Interviewer: The target is the sulfur carrier subunit of molybdopterin synthase from Pirellulaceae: MRPCPACEAGVFMAILFIPAQWRDLTAQQTKVEIDATSLREAITELDRRFPGIHTRLFENDVVRPSIQISVDGSLNARNLRTPLSANSEVHFLPAIGGG

The starting design is a 94-residue minibinder: EKTVTITFKSKKAFKKAAKSLYKLFFKDEDFEFDEDSSRKILHKFIMANQAGGGHFDPLSSHSFAVRLDDEDEYENFKSFMKVLFKQHKDVTVR

Folding the sequences together gives this model.
């Protein structure tokens, strides 16, 4: 256990990596830092900042089967309760053909 | 240096990786997997979904490189490739 370099308030800044298919929604940003403690919270905040993300990620309030989500290198496409830690890395991997 | 090189241990490893990606991301498509088209499948998947306009260089029968002119795009693409191939012992991402 080591102190956080920032040593501030226990803020969980997850890093959400934006796939090329969504760059029109994120003003061409390749990654977005979000204060979140779960995958669901991170996605909710991402959509709030960049409207349209929810539509790209969900169909009928369920994560599209064609999208894989990775948290810290582990694919967890359907578990939105996955916890996030400081500097957790989230990747969204949409299927071919949706583009 | 803004080039990401993906090297497979062999041509067989290359085809295996292409098949794995096909099963994971193309299962609801009418597109049939053809092992002789493995390079096209990997190229299509990598360039269409993850590279976003990078320059593809087919180095050999079991390797390729993608050059990106922007540092943020380079870092992003490299991180996606590492995640994508994390479970493949026969693949190196540099």
């Amino acid at each position: 256990m080591r102190p956080c370099p920032a040593c501030e308030a226990g803020v969980f800044m997850a890093i959400l990596f934006i796939p090329a298919q969504w760059r029109d929604l994120t003003a061409q940003q390749t990654k977005v830092e979000i204060d979140a403690t779960s995958l669901r919270e991170a996605i909710t905040e991402l959509d709030r900042r960049f409207p349209g993300i929810h539509t790209r990620l969900f169909e009928n309030d369920v994560v599209r089967p064609s999208i894989q989500i990775s948290v810290d290198g582990s694919l967890n496409a359907r578990n939105l309760r996955t916890p996030l830690s400081a500097n957790s890395e989230v990747h969204f991997l949409p299927a071919i053909g949706g583009g | 240096e803004k080039t990401v090189t993906i090297t497979f241990k062999s041509k067989k490893a290359f085809k295996k990786a292409a098949k794995s990606l096909y099963k994971l991301f193309f299962k609801d498509e009418d597109f049939e997997f053809d092992e002789d088209s493995s390079r096209k499948i990997l190229h299509k998947f990598i360039m269409a979904n993850q590279a976003g306009g990078g320059h593809f260089d087919p180095l050999s029968s079991h390797s390729f490189a993608v050059r990106l002119d922007d540092e943020d795009e380079y870092e992003n693409f490299k991180s996606f490739m590492k995640v994508l191939f994390k479970q493949h012992k026969d693949v190196t991402v540099r």

What does the site look like?

Designer: The target offers hydrophobic side chains on its strands (Phe17, Leu93) and loops (Ile18, Pro19, Pro94, Ala95, Ile96), among polar residues such as Gln21, Arg23, Gln68 and His91. Every structure and outcome here is computed, and nothing is measured.

Interviewer: Is mutating the binder's phenylalanine 25 to valine, phenylalanine 45 to tyrosine and asparagine 49 to glutamine bad news for binding?

Designer: Phe25, in helix 1, rests against target Gln68, Leu93 and Ala95. In helix 2, Phe45 meets target Ile96 and Asn49 hydrogen-bonds to target Gln21. The prediction is neither good nor bad, so the start remains the working design, on which the next mutant is built. Val25 and Tyr45 both contact target Ile96, while Gln49 lacks the hydrogen bond. Gains and losses may cancel.

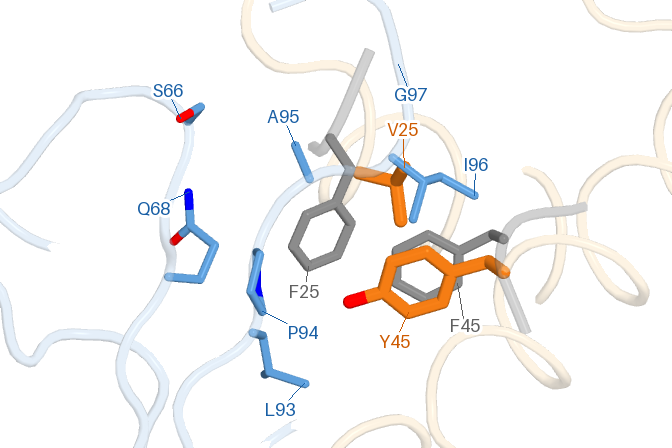
Phenylalanine 25 to valine and phenylalanine 45 to tyrosine, old side chains gray and new orange, with target residues including Gln68, Leu93 and Ile96 in blue. The close-ups each come from a single predicted structure, whose polar contacts are dashed; the discussion ignores those that don't recur across predictions.

Interviewer: Do lysine 44 to phenylalanine, glycine 52 to isoleucine and glutamate 75 to tyrosine make a better binder?

Designer: Lys44 in helix 2 grazes target Ile96, loop residue Gly52 grazes target Ala20, and Glu75 in helix 3 has no stable partner. The mutant is predicted to be far worse. It has no reliable placement on the target, so contacts cannot say why.

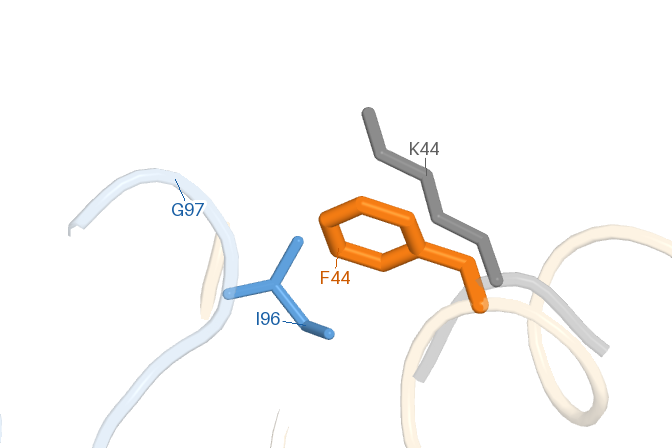
Lysine 44 to phenylalanine, overlaid on the earlier pose beside target Ile96 and Gly97.

Interviewer: After glutamate 29 to leucine, glutamine 50 to glutamate and serine 79 to glutamine, does binding go down?

Designer: In the binder's loops, Glu29 makes no lasting contact and Gln50 skims target Pro19, Leu93 and Pro94. Ser79, in helix 3, touches target Phe17 and hydrogen-bonds to His91. Predicted binding goes down sharply, leaving the pose uncertain. Gln79 might crowd a snug spot, but the mutations cannot be separated.

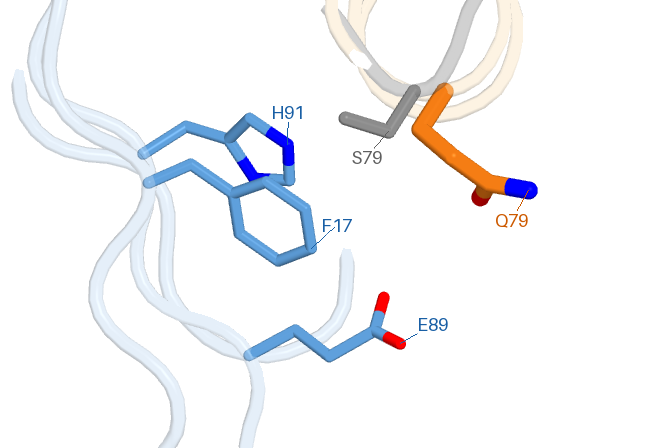
Serine 79 to glutamine, with target Phe17, Glu89 and His91.

Interviewer: With lysine 27 to isoleucine, phenylalanine 45 to tyrosine and asparagine 49 to glutamine, does the binder retain less affinity?

Designer: Loop residue Lys27 has no regular partner, while Phe45 and Asn49 meet target Ile96 and Gln21. This mutant holds more predicted affinity and becomes the working design. Ile27 lies against target Ser66 and Ala95, binder residues 25 and 27 form backbone-to-backbone hydrogen bonds with target Ile96, and Tyr45 bonds to the backbone of target Pro94. Securing that target loop probably helps, though no single mutation can take the credit.

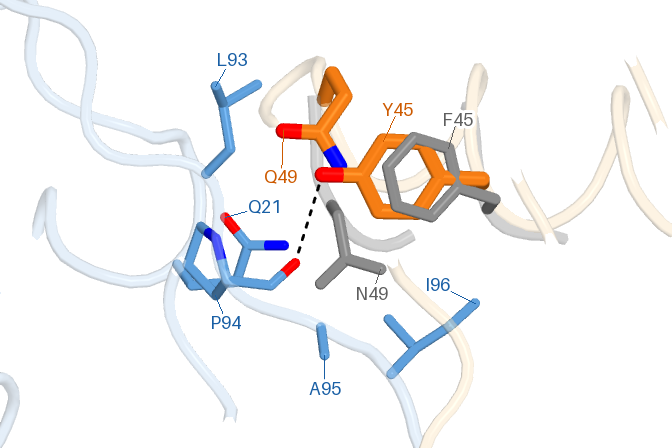
Asparagine 49 to glutamine and phenylalanine 45 to tyrosine, with target Gln21, Pro94 and Ile96.

Interviewer: Any benefit from isoleucine 27 to phenylalanine, alanine 48 to leucine and valine 83 to histidine?

Designer: Ile27 holds that loop, the backbone of Ala48 in helix 2 bonds to target Gln21, and Val83 in helix 3 touches target His91. The set is a large predicted liability. No dependable pose emerges, perhaps because larger side chains do not fit.

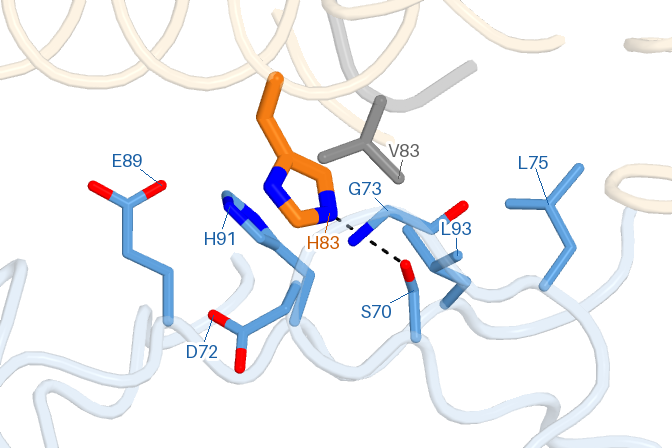
Valine 83 to histidine, with target Ser70, Gly73 and His91.

Interviewer: Are glutamate 29 to aspartate, asparagine 76 to glutamine and lysine 86 to arginine bad news?

Designer: Glu29 is unengaged. Asn76, in helix 3, hydrogen-bonds to target Arg23 and the Thr30 backbone, and loop residue Lys86 engages target Asp72 and Gly73. They are very bad news for predicted binding. Arg86 keeps its contacts, but Gln76 loses the Thr30 bond, binder Glu73 loses its salt bridge to target Arg23, and binder Phe80 leaves target Phe17 and Ile18. These losses seem to outweigh new hydrogen bonds from binder Gln49.

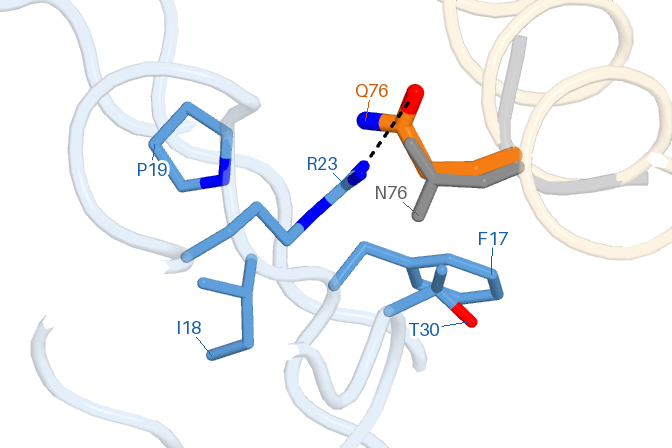
Asparagine 76 to glutamine, with target Phe17, Arg23 and Thr30.

Interviewer: Do glutamate 29 to leucine, alanine 48 to tyrosine and asparagine 76 to aspartate improve the binder?

Designer: Glu29 is free, Ala48 bonds to target Gln21, and Asn76 to target Arg23 and Thr30. The predicted result is a worse binder. It sits differently, with Tyr48 on target Pro65 and Asp76 bonding to target Ala20 and Gln21, suggesting the original fit is disrupted.

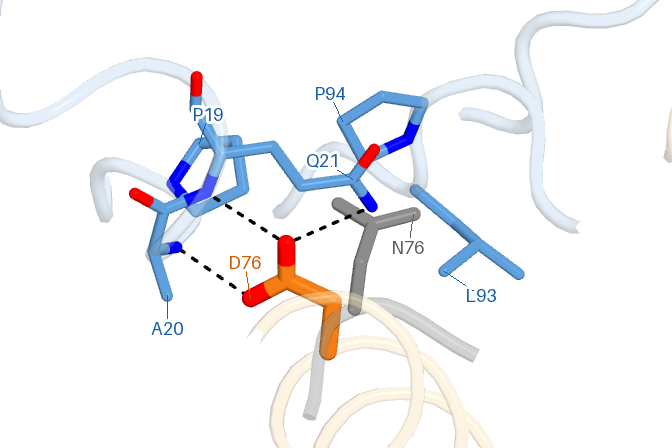
Asparagine 76 to aspartate, the old binder overlaid on the new pose, with target Pro19, Ala20 and Gln21.

Interviewer: Does binding fall after glutamine 49 to methionine, glutamate 73 to histidine and asparagine 76 to tyrosine?

Designer: Gln49 brushes target Ala20 and Gln21, while Glu73 and Asn76, both in helix 3, share target Arg23. Yes, modelled binding falls. Met49 reaches target Pro94, and Tyr76 replaces binder Phe80 on target Phe17, Ile18 and Pro19. His73 offers Arg23 a hydrogen bond instead of a salt bridge, which may be part of the cost.

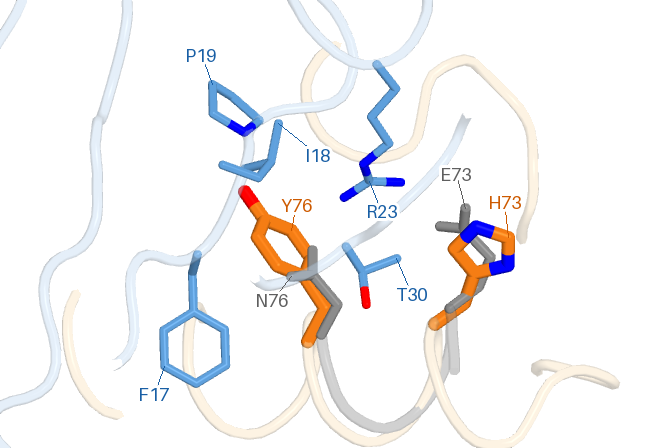
Asparagine 76 to tyrosine and glutamate 73 to histidine, with target Phe17, Pro19 and Arg23.

Interviewer: Is less affinity retained with leucine 24 to histidine, aspartate 72 to phenylalanine and asparagine 76 to glutamate?

Designer: Binder Leu24 (helix 1) and Asp72 (helix 3) lightly touch target Gln68 and Thr30 respectively, and Asn76 bonds as before. Far less is retained in the prediction. The placement is too uncertain to reveal a cause.

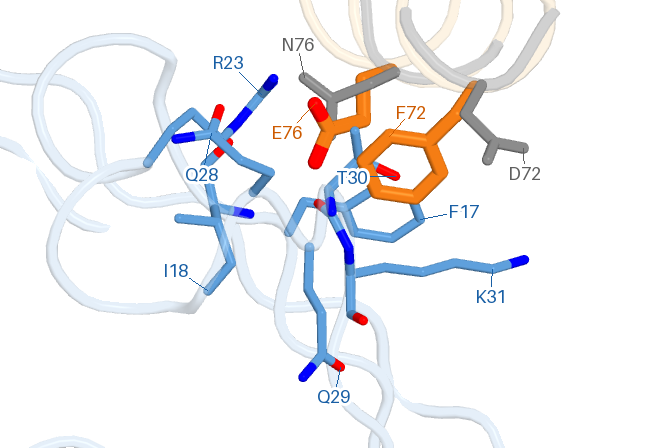
Asparagine 76 to glutamate and aspartate 72 to phenylalanine, overlaid on the earlier pose near target Arg23 and Thr30.

Interviewer: Any benefit from asparagine 76 to phenylalanine alone?

Designer: Asn76 again starts with its bonds to target Arg23 and Thr30. Yes, there is a predicted benefit, and this becomes the working design. Phe76 gives up those bonds and takes over target Phe17, Ile18 and Pro19 from binder Phe80, while the Glu73 salt bridge survives. The ring probably covers this hydrophobic patch better. Tyrosine reaches it too, so that mutant's setback may reflect its hydroxyl or its companion mutations.

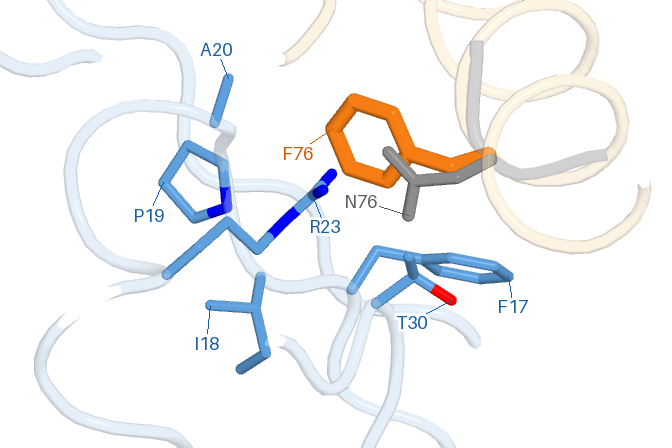
Asparagine 76 to phenylalanine, with target Phe17, Ile18 and Pro19.

Interviewer: Is it bad news to change lysine 44 to serine, aspartate 72 to asparagine and valine 83 to leucine?

Designer: Lys44 now leans on target Ile96, binder Asp72 grazes target Thr30, and Val83 meets target Gly73 and His91. Yes, expected binding is far weaker. Asn72 and Leu83 gain contact, but Ser44 lets go, binder Phe25 loses packing, and binder Ile27 loses its bond to Ile96. The extra contact apparently cannot repay a loosened hold on that loop.

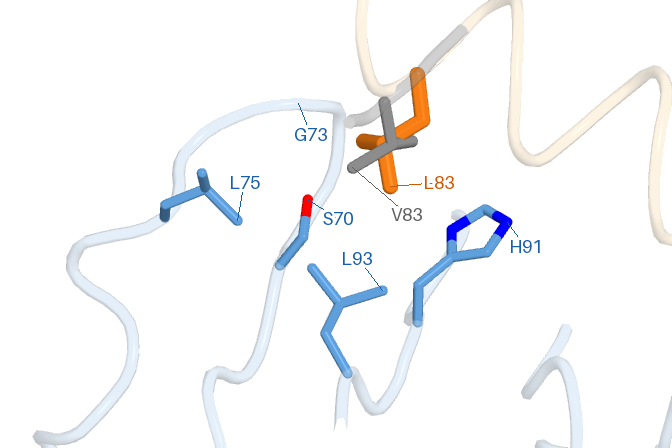
Valine 83 to leucine, with target Ser70, His91 and Leu93.

Interviewer: Does phenylalanine 25 to threonine make a better binder?

Designer: Phe25 covers target Gln68, Leu93 and Ala95, and its backbone bonds to Ile96. No, a worse one is predicted. Thr25 only skims Ala95, and binder Ile27 also loses its backbone bond, so the ring may position this whole segment.

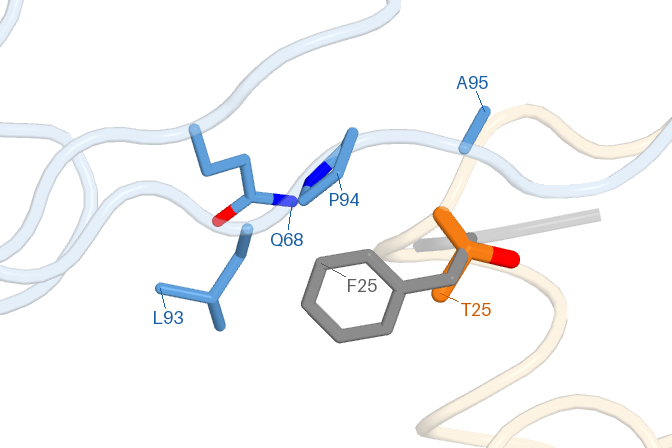
Phenylalanine 25 to threonine, with target Gln68, Leu93 and Ala95.

Interviewer: After glutamine 50 to tyrosine, does binding drop?

Designer: Gln50 now just brushes target Ala20. Yes, computed binding drops. Tyr50 makes the same faint contact, which leaves the loss unexplained.

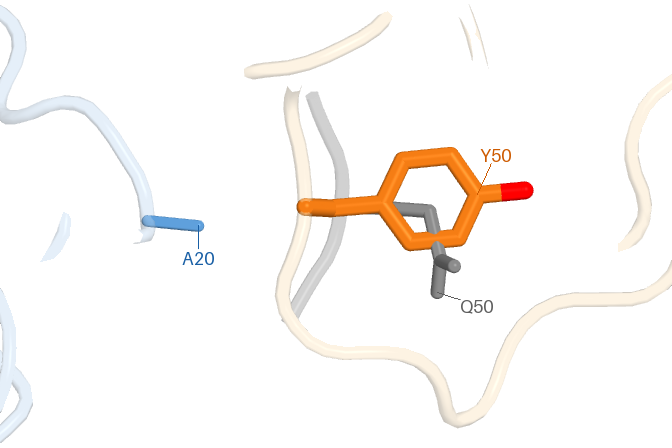
Glutamine 50 to tyrosine, with target Ala20.

Interviewer: Does the phenylalanine 25 to tyrosine mutant retain less affinity?

Designer: Phe25 sits on target Gln68, Leu93 and Ala95. Predicted affinity is about the same, so the working design stays. Tyr25 keeps Gln68, Leu93 and the backbone bond to target Ile96, suggesting either ring serves.

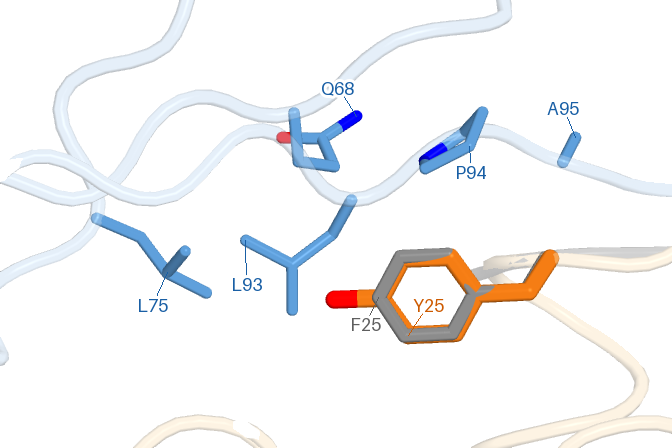
Phenylalanine 25 to tyrosine, with target Gln68, Leu75 and Leu93.

Interviewer: Any benefit from phenylalanine 25 to serine, lysine 44 to phenylalanine and glutamine 49 to threonine?

Designer: Phe25 and Lys44 both engage target Ile96, which Gln49 touches lightly. None, as the set is a severe predicted liability. The pose changes, with Ser25 and Phe44 disengaged and Thr49 on target Leu93. Losing the ring at 25 plausibly contributes.

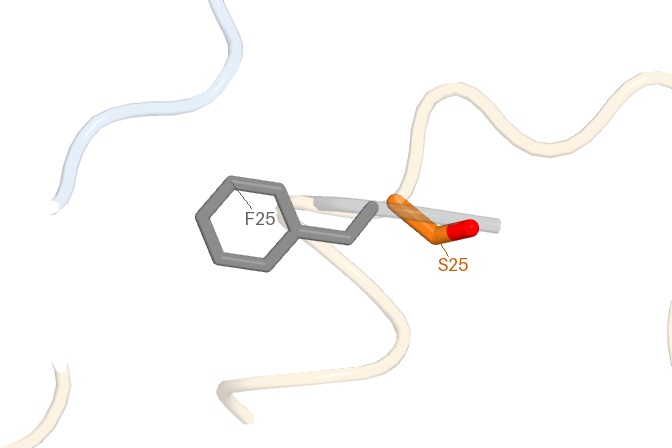
Phenylalanine 25 to serine, with the old binder overlaid on the new pose.

Interviewer: Are phenylalanine 25 to leucine, glutamate 73 to valine and phenylalanine 80 to histidine bad news?

Designer: Phe25 and helix 3's Phe80 share target Leu93, and Glu73 pairs with target Arg23. The predicted news is very bad. Leu25 and His80 still reach Leu93, but the salt bridge disappears, as do the hydrogen bonds from binder Tyr45 and Ala48. The losses probably add up.

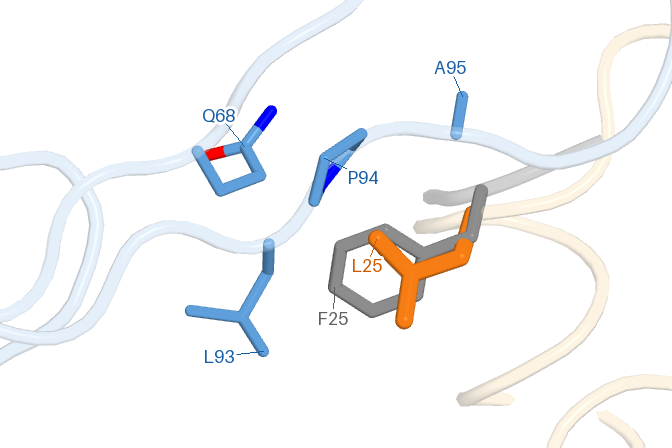
Phenylalanine 25 to leucine, with target Gln68, Leu93 and Ala95.

Interviewer: Which design is best overall?

Designer: The one carrying lysine 27 to isoleucine, phenylalanine 45 to tyrosine, asparagine 49 to glutamine and asparagine 76 to phenylalanine. It is predicted to be far better than the start, with a confidently modelled interface: EKTVTITFKSKKAFKKAAKSLYKLFFIDEDFEFDEDSSRKILHKYIMAQQAGGGHFDPLSSHSFAVRLDDEDEYEFFKSFMKVLFKQHKDVTVR

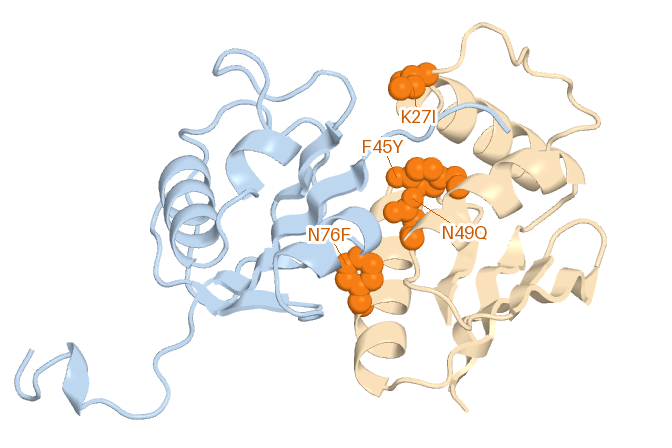
The final complex, target pale blue and binder pale orange, with side chains that differ from the start as orange spheres.

Interviewer: What does this target want from a binder?

Designer: The predictions favor a firm hold on the target loop from Pro94 to Ile96. The binder supplies it with an aromatic ring at 25, isoleucine at 27, backbone hydrogen bonds from both, packing from Phe26 and Lys44, and a hydrogen-bonding tyrosine at 45.

Along helix 3, they favor phenylalanine at 76 for the patch around target Phe17, glutamate at 73 for target Arg23, small Ser79 and Val83 beside target His91, and Phe80 on target Leu93. Binder Ala48 and Lys86 add hydrogen bonds.

They disfavor threonine at 25 and tyrosine at 50. Losing the salt bridge, replacing Lys44 or enlarging 48, 79 or 83 also looks risky, though that evidence comes only from combined mutations.